# Fitting a minibinder to a DUF1273 protein

How does a small protein grip a surface that mixes a strand edge, clustered carboxylates and patches of hydrocarbon? Backbone groups need hydrogen-bond partners, charges need compensation for the water they shed, and nonpolar groups favor cover. The target posing this problem is a DUF1273 domain-containing protein from Bacillota, or possibly one domain of it.

Target sequence: MDIFRVSFIGHRVVYEYRQVEEELDEVIELLHRKYGFIDFNVGRNGEFDELATQAVRRFRREWEEWCELTLVEPYPVANLDIIEKSYDSVIIPTDRKCHYKAAIGERNKWLAENCDMMVVYIKRDYGGAYKCYKYAQELGVPIMNIADNIKNNYEK

Starting binder, 81 residues: DPIVAAADDPAEAFDLLRLLYDRRGGTNPRRLERAYRVLARLAESDDDSFVFRDANGTTYRMTRRRVKRMARLIRAALAAS

This is the structural model for those sequences.
């Protein structure tokens, strides 16, 4: 049994919501057809993370036996016992000595280091998501950038 | 630590962690049988979630639903091999 692992990373702000939702649904379906069972790693740090999480939840409603939704948090949170009910697993990479800003960066590195593929939303050459995207490229991780398939002229 | 408490052998707990979170560890039938025994024991528990930590200090929380699903998947893989 092989579990294919997909990590999602993207900007905190997303402008083309409907197109991003549609592309995420198409990518998830494509990956399922190609790889079968997938463990999807998501965060909770911005709009792309939320869109990715909701796309996996839409897929899971039809294909529950074919996926897992894994939350990867930078640090423990107070209401984790409630939050975890919406996920199949929660991972907290605790190897990091962190104040707030460092913890998210280290969690992002973990996401790149612990997947077979990344699905990203990268439109700008700055910020934490961009840094993680460059790190994943250095690691040689296969990457699909949702932003490459988005037509800005229609969605603003 | 519920996963340690459910395992008869610490090596079985380690094999479960390797199967679930190490991409390269999942196809050896002996490892799958060991992981299945741990998952089956967790599934008999009344707990809704399970917490364990690897040697690097990474914390994993796994829901009862995931435990049951992974047990079914591993059993099917063993039957097919």
């Amino acid at each position: 049994m092989d579990i294919f692992r997909v990590s999602f990373i993207g900007h905190r702000v997303v402008y083309e919501y409907r197109q991003v939702e549609e592309e995420l649904d198409e990518v998830i379906e494509l990956l399922h057809r190609k790889y079968g069972f997938i463990d999807f790693n998501v965060g909770r740090n911005g709009e792309f993370d939320e869109l990715a999480t909701q796309a996996v939840r839409r897929f899971r409603r039809e294909w529950e036996e074919w996926c897992e939704l894994t939350l990867v948090e930078p640090y423990p949170v107070a209401n984790l016992d409630i939050i975890e009910k919406s996920y199949d697993s929660v991972i907290i990479p605790t190897d990091r000595k962190c104040h707030y800003k460092a913890a998210i960066g280290e969690r992002n590195k973990w996401l790149a280091e612990n997947c077979d593929m990344m699905v990203v939303y990268i439109k700008r050459d700055y910020g934490g998501a961009y840094k993680c995207y460059k790190y994943a490229q250095e690691l040689g991780v296969p990457i699909m950038n949702i932003a490459d398939n988005i037509k800005n002229n229609y969605e603003k | 630590d519920p996963i340690v408490a459910a395992a008869d052998d610490p090596a079985e707990a380690f094999d479960l962690l390797r199967l679930l979170y190490d991409r390269r560890g999942g196809t050896n039938p002996r490892r799958l049988e060991r992981a299945y025994r741990v998952l089956a024991r967790l599934a008999e528990s009344d707990d809704d979630s399970f917490v364990f930590r690897d040697a690097n200090g990474t914390t994993y929380r796994m829901t009862r639903r995931r435990v049951k699903r992974m047990a079914r998947l591993i059993r099917a893989a063993l039957a097919a091999s």

All structures and effects here come from computation, and none from experiment.

The binder's second strand pairs with the target strand running from Ser89 to Ile92. Its third helix faces target Phe37, Glu65, Glu68 and Asp88, while the end of its first helix meets target Arg5. Each candidate carries mutations in the binder and is compared with the parent, the best design up to that point.

## Arg66His

Would you expect Arg66His to loosen this binder's hold on the target? No, the predicted hold is about the same. In the third helix, arginine forms salt bridges with target Asp39 and Glu68 and a hydrogen bond to target Ser89. Histidine gives these up, but hydrogen-bonds to Glu68 and still lies against Glu68, Asp88 and Ser89. Binder Met70 and Leu73 also gain packing, which may compensate. The parent stays.

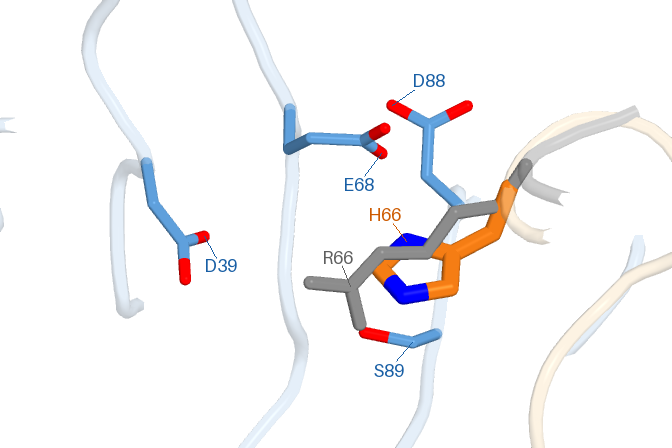
Arg66His beside target Asp39, Glu68, Asp88 and Ser89, with the old side chain in gray, the new one in orange and target residues in blue. In every panel, a dashed line is a polar contact in that particular model; the text follows the consensus of the predictions, so the two can differ.

## Tyr21Phe

Does Tyr21Phe sacrifice binding strength? No, computed strength is preserved. Either ring, at the end of the first helix, rests on target Ile91, so the hydroxyl seems to add little in this parent. Tyrosine is retained.

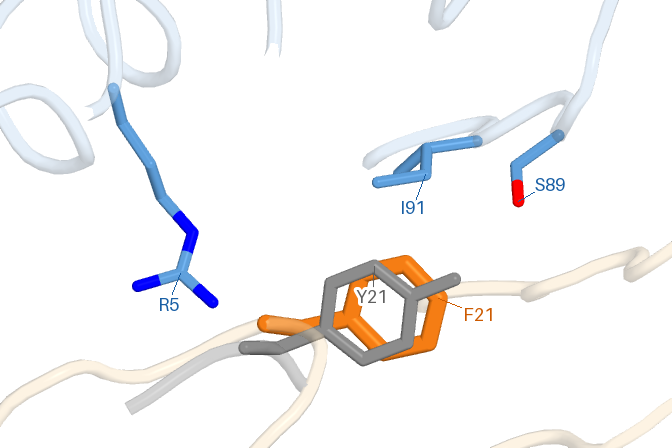
Tyr21Phe with target Arg5, Ser89 and Ile91.

## Arg65Trp

Does Arg65Trp help or hurt? Neither, in the prediction. This third-helix arginine makes a salt bridge with target Asp88 but sits near the like charge of target Arg60. Tryptophan packs against both, plausibly shedding an attraction and a repulsion together. The parent is unchanged.

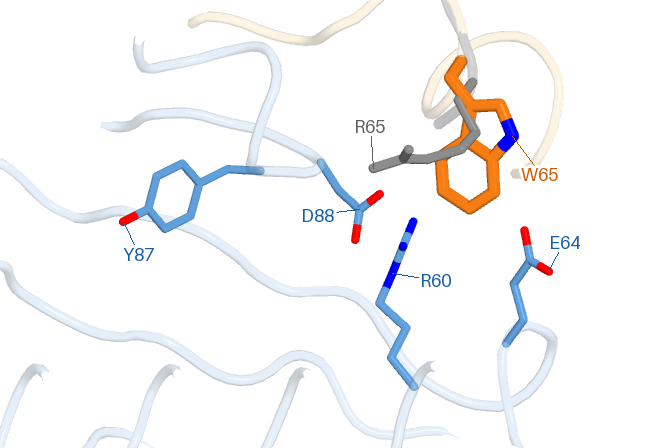
Arg65Trp among target Arg60, Glu64, Tyr87 and Asp88.

## Asp22Gly

Should Asp22Gly weaken the binder's grip? No, the modelled grip tightens. The aspartate, in the loop after the first helix, only grazes target Arg5, whereas glycine makes a backbone hydrogen bond to it. Binder Arg24 settles against target Asp2, Ile3 and Phe4, although binder Arg23 loses its salt bridge and packing with target Asp116. Glycine allows backbone angles that other residues resist, which probably lets the loop fit the start of the target chain. This candidate becomes the parent.

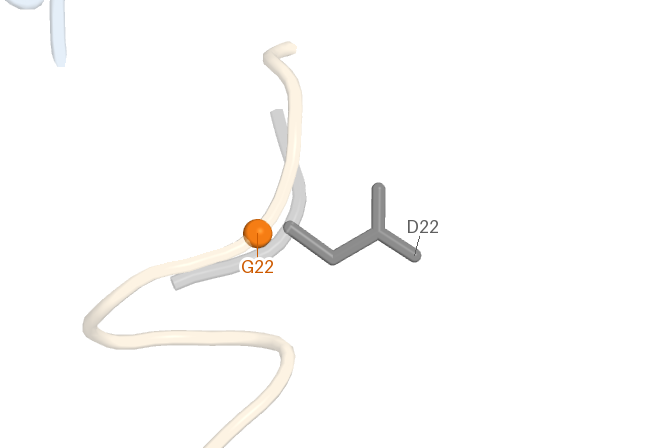
Asp22Gly, with no target residue near enough to be drawn.

## Leu73Arg

Does Leu73Arg cost binding strength? No, predicted strength improves. Leucine in the third helix touches target Met1 and Phe37, and arginine keeps only Phe37. Meanwhile, binder Leu19 reaches Met1, binder Arg61 adds a backbone hydrogen bond to target Ser89, and binder Met70 leaves target Glu68. A positive charge may suit this acidic neighborhood, but no new salt bridge appears and the contacts do not fully explain the gain. The mutation is carried forward.

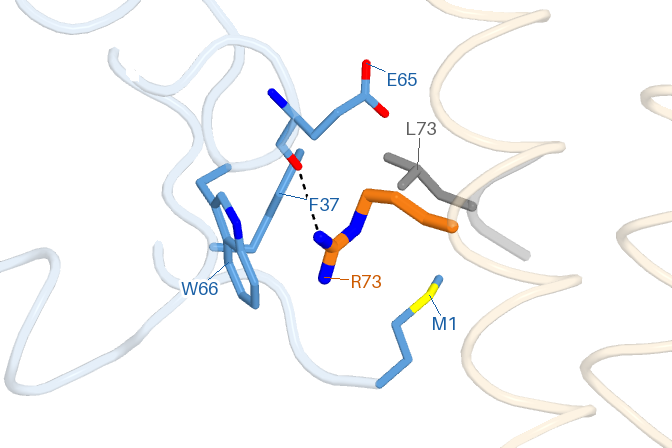
Leu73Arg near target Met1, Phe37, Glu65 and Trp66.

## Thr27Tyr + Gly57Glu

Is Thr27Tyr + Gly57Glu a help or a hindrance? Neither, as computed. In the loop, threonine's hydrogen bond to the backbone of target Met1 gives way to a glancing tyrosine contact. On the second strand, glutamate reaches target Arg96 and forms a salt bridge that glycine cannot. The two effects may cancel, or both may be small. Neither mutation is kept.

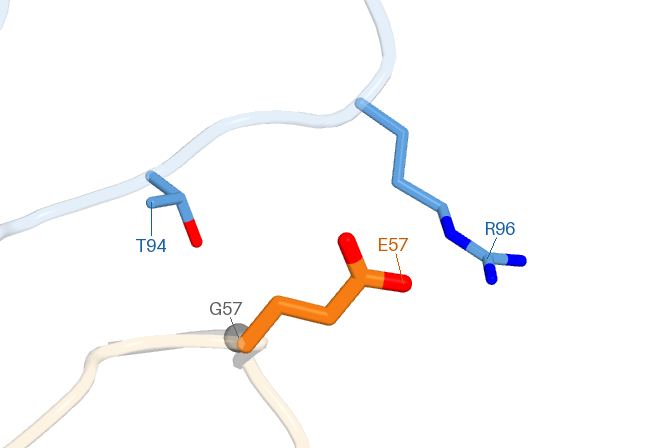
Gly57Glu with target Thr94 and Arg96.

## Arg65Tyr + Ile74Ser

Would you expect Arg65Tyr + Ile74Ser to loosen the hold? Yes, it is predicted to loosen. Arginine's salt bridge to target Asp88 and hydrogen bond to the target Tyr87 backbone vanish, and tyrosine finds no lasting partner. Farther along the helix, serine scarcely reaches target Met1, which isoleucine covers. Binder Arg61 also loses contacts with target Ser89 and Val90. Since tryptophan is tolerated at 65, losing arginine need not be the cause, and the blame cannot be divided. The parent stands.

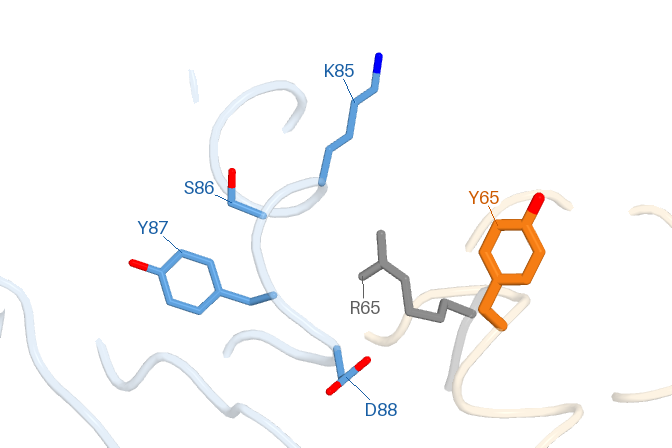
Arg65Tyr alongside target Lys85, Ser86, Tyr87 and Asp88.

## Leu32Phe

Does Leu32Phe give up binding strength? Yes, modelled strength falls. This second-helix leucine has no steady contact with the target, and phenylalanine merely brushes target Met1. Binder Arg61 loses its backbone bond to target Ser89, while binder Arg66 gains a hydrogen bond there. The larger ring might disturb the binder's own packing, but the contacts leave the cause unclear. Leucine stays.

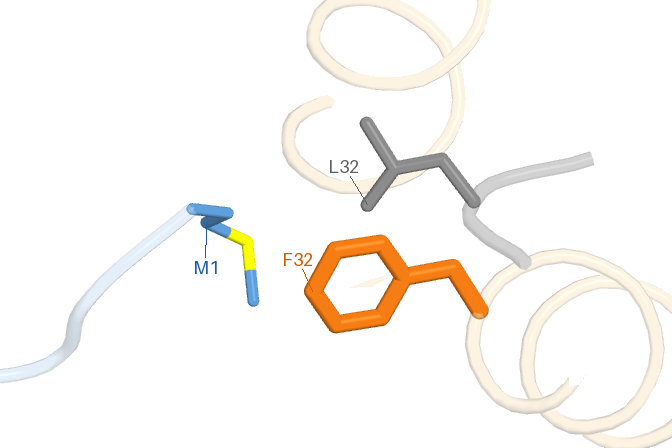
Leu32Phe near target Met1.

## Arg66Lys + Met70Gln

Does Arg66Lys + Met70Gln help or hurt? It helps, by a large predicted margin. Lysine keeps the salt bridge to target Glu68 and the packing on Glu68, Asp88 and Ser89. It drops arginine's bridge to target Asp39, but also its closeness to the positive target Arg5. One helical turn away, glutamine trades methionine's contact with target Phe37 for packing and a hydrogen bond on Glu68.

Elsewhere, binder Tyr21 gains a backbone bond to target Arg5 and packing on Ser89, and binder Arg73 reaches target Met1, while binder Gly25 and Arg61 lose backbone bonds. A likely reading is that the pair satisfies Glu68 with less repulsion from Arg5, though neither mutation can be credited alone. Both enter the parent.

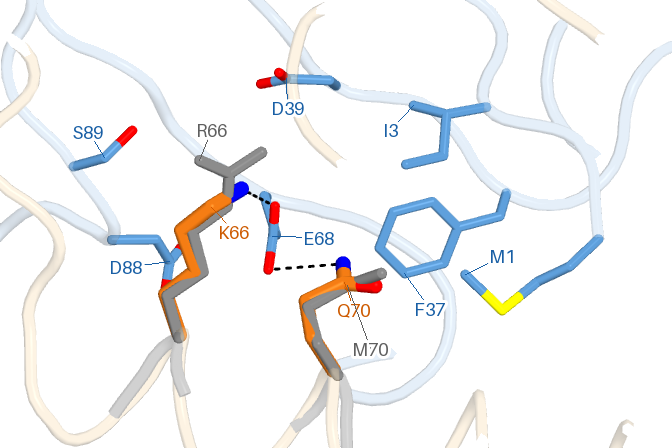
Arg66Lys + Met70Gln facing target Phe37, Asp39, Glu68, Asp88 and Ser89.

## Arg23Pro

Will Arg23Pro slacken the binder's hold? No, the computed hold is essentially unchanged. In this parent, neither residue at this loop position steadily touches the target. Binder Arg24 and Arg53 gain salt bridges to target Asp116 and Asp95, and binder Gly25 regains a backbone bond to target Asp2, without a net benefit. Proline is not adopted.

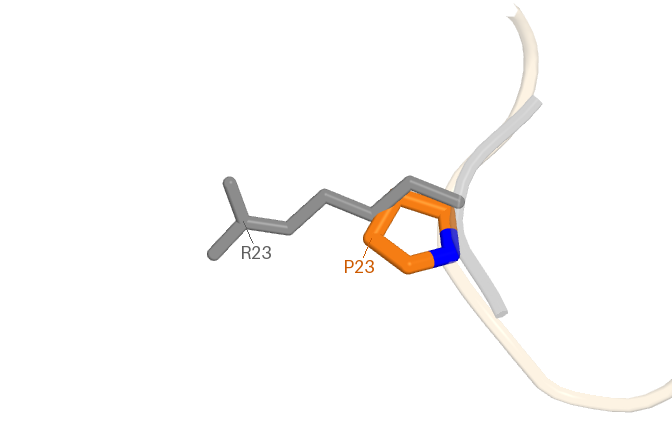
Arg23Pro, with no target residue close enough to show.

## Arg69Tyr + Gln70Arg

Does Arg69Tyr + Gln70Arg sacrifice binding strength? Yes, predicted strength drops sharply. Arg69, in the third helix, lies across target Phe37, Glu65 and Glu68, bonds to the Glu64 backbone and forms salt bridges with Glu68 and Asp88. Tyrosine engages only Glu64. The new arginine at 70 replaces glutamine's hydrogen bond to Glu68 with a salt bridge and touches target Ile3, but comes close to target Arg5. Lost packing and renewed repulsion could both contribute. The parent remains.

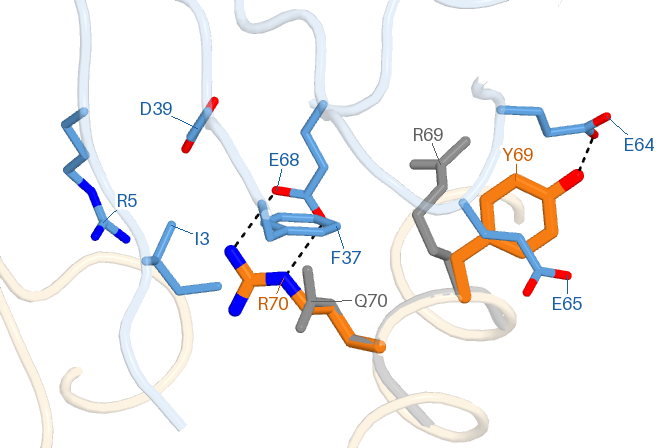
Arg69Tyr + Gln70Arg with target Ile3, Arg5, Phe37, Glu64, Glu65 and Glu68.

## Arg69Glu

Does Arg69Glu work for the binder or against it? Against it, in the model. Glutamate loses arginine's packing and salt bridges and puts a negative charge beside target Glu68 and Asp88. Binder Arg72 also loses its bridge to target Glu65. Repulsion on top of lost contact is the probable cause, and arginine is retained.

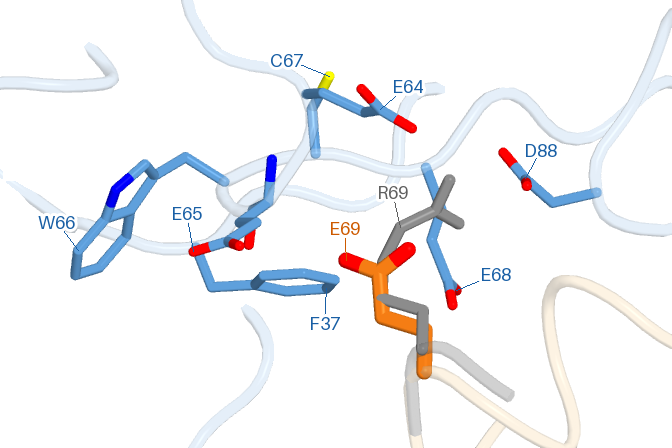
Arg69Glu amid target Phe37, Glu64, Glu65, Glu68 and Asp88.

## Thr63Ser

Would you expect Thr63Ser to loosen the grip? No, the predicted grip holds. At this end of the second strand, serine preserves threonine's hydrogen bonds to the backbone of target Asp88 and its packing there, but no longer touches target Glu84. The backbone and hydroxyl appear to matter more than the methyl group. The parent keeps threonine.

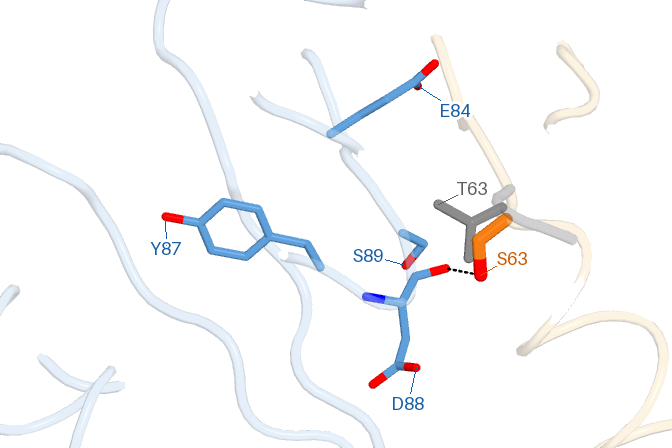
Thr63Ser beside target Glu84, Tyr87, Asp88 and Ser89.

## Leu20Tyr + Tyr21Asn

Is binding strength lost with Leu20Tyr + Tyr21Asn? Yes, the computed loss is large. Position 20 gives up its backbone hydrogen bond to target Arg5, as does binder Gly22. Asparagine at 21 keeps its own backbone bond to Arg5, but loses tyrosine's hydrogen bond to target Ser89 and its packing on Ser89 and Ile91. The earlier tolerance of phenylalanine suggests that the ring is valuable, although a bulky residue at 20 could also displace the helix end. Both mutations are discarded.

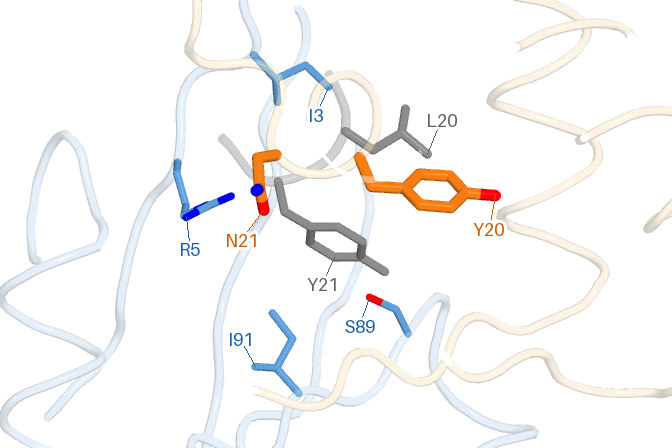
Leu20Tyr + Tyr21Asn near target Ile3, Arg5, Ser89 and Ile91.

## Asp48Ser + Arg69Leu

Does Asp48Ser + Arg69Leu help or hurt? Neither, by prediction. The loop aspartate only skims target Lys85, and serine has no regular contact. Leucine at 69 forfeits the salt bridges to target Glu68 and Asp88 yet still covers Phe37, Glu65 and Glu68. Tyrosine and glutamate both lose that packing in candidates that fare worse, so coverage may count for more here than positive charge. That inference is tentative because leucine is not tested alone. The parent stays.

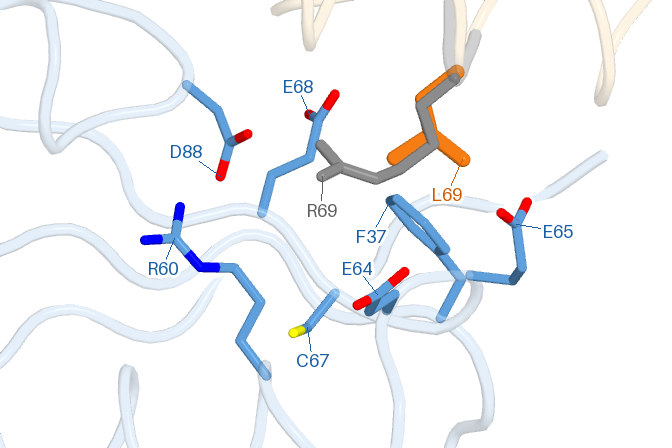
Arg69Leu with target Phe37, Glu64, Glu65, Glu68 and Asp88.

## Arg72Lys

Should Arg72Lys weaken the hold? No, the modelled hold is much the same. This third-helix arginine makes a salt bridge with target Glu65, which the shorter lysine hardly reaches. The bridge seems to contribute little, perhaps because water competes for both charges. Arginine remains.

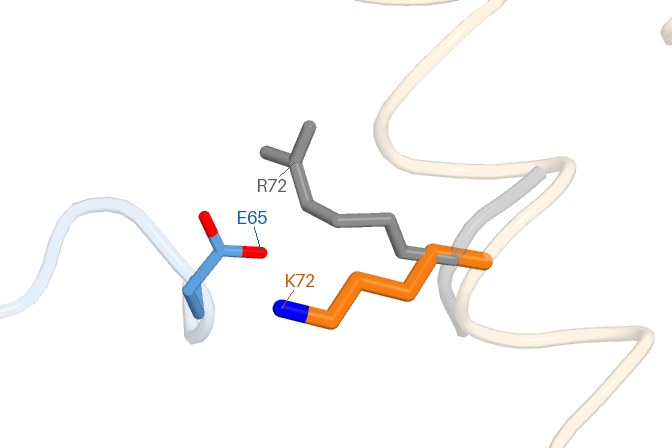
Arg72Lys opposite target Glu65.

## Ile74Tyr

Does Ile74Tyr sacrifice binding strength? No, predicted strength is maintained. Tyrosine packs on target Met1 just as isoleucine does, suggesting room for more than one shape. Elsewhere, binder Arg61 regains its backbone bond to target Ser89 and binder Tyr21 loses its bond to target Arg5. Binder Arg65 exchanges hydrogen bonds to the target backbone for a salt bridge with target Glu64. The parent is kept.

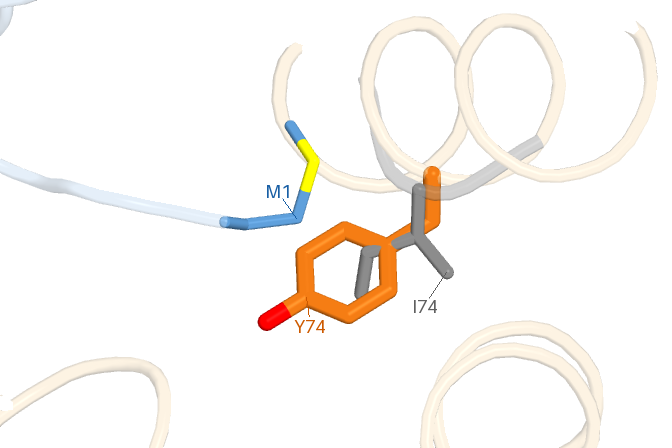
Ile74Tyr next to target Met1.

## What the target asks of a binder

The best design carries Asp22Gly + Arg66Lys + Met70Gln + Leu73Arg. It is predicted to bind far better than the starting design, with a confidently modelled interface.

Final sequence: DPIVAAADDPAEAFDLLRLLYGRRGGTNPRRLERAYRVLARLAESDDDSFVFRDANGTTYRMTRRKVKRQARRIRAALAAS

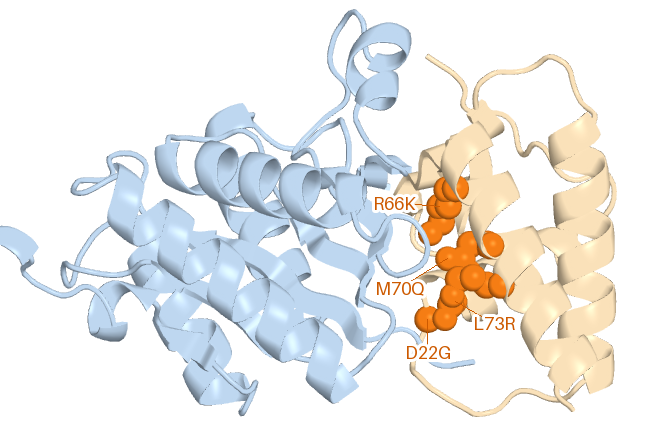
The whole final complex, with the target in pale blue, the binder in pale orange and the side chains that differ from the start as orange spheres.

The modelled interface rests on strand pairing, with binder Thr59, Arg61 and Thr63 bonding to the backbone of target Ile92, Val90 and Asp88. Either threonine or serine serves at 63. At the end of the first helix, the predictions favor leucine at 20, an aromatic ring at 21 over target Ile91, and glycine at 22, an arrangement that offers the binder's backbone to target Arg5.

Along the third helix, they favor lysine at 66 together with glutamine at 70 to meet target Glu68, and arginine at 73 against target Phe37. Position 69 appears to need a side chain that covers target Phe37, Glu65 and Glu68, as arginine and leucine do, while isoleucine or tyrosine at 74 can cover target Met1. Binder positions 23 and 72 accept the replacements tried, and 65 accepts tryptophan.

The predictions argue against a negative charge at 69 and phenylalanine at 32. With less certainty, since the evidence comes from paired mutations, they also disfavor placing arginine near target Arg5, removing the ring at 21, and losing contact at 65 and 74 together.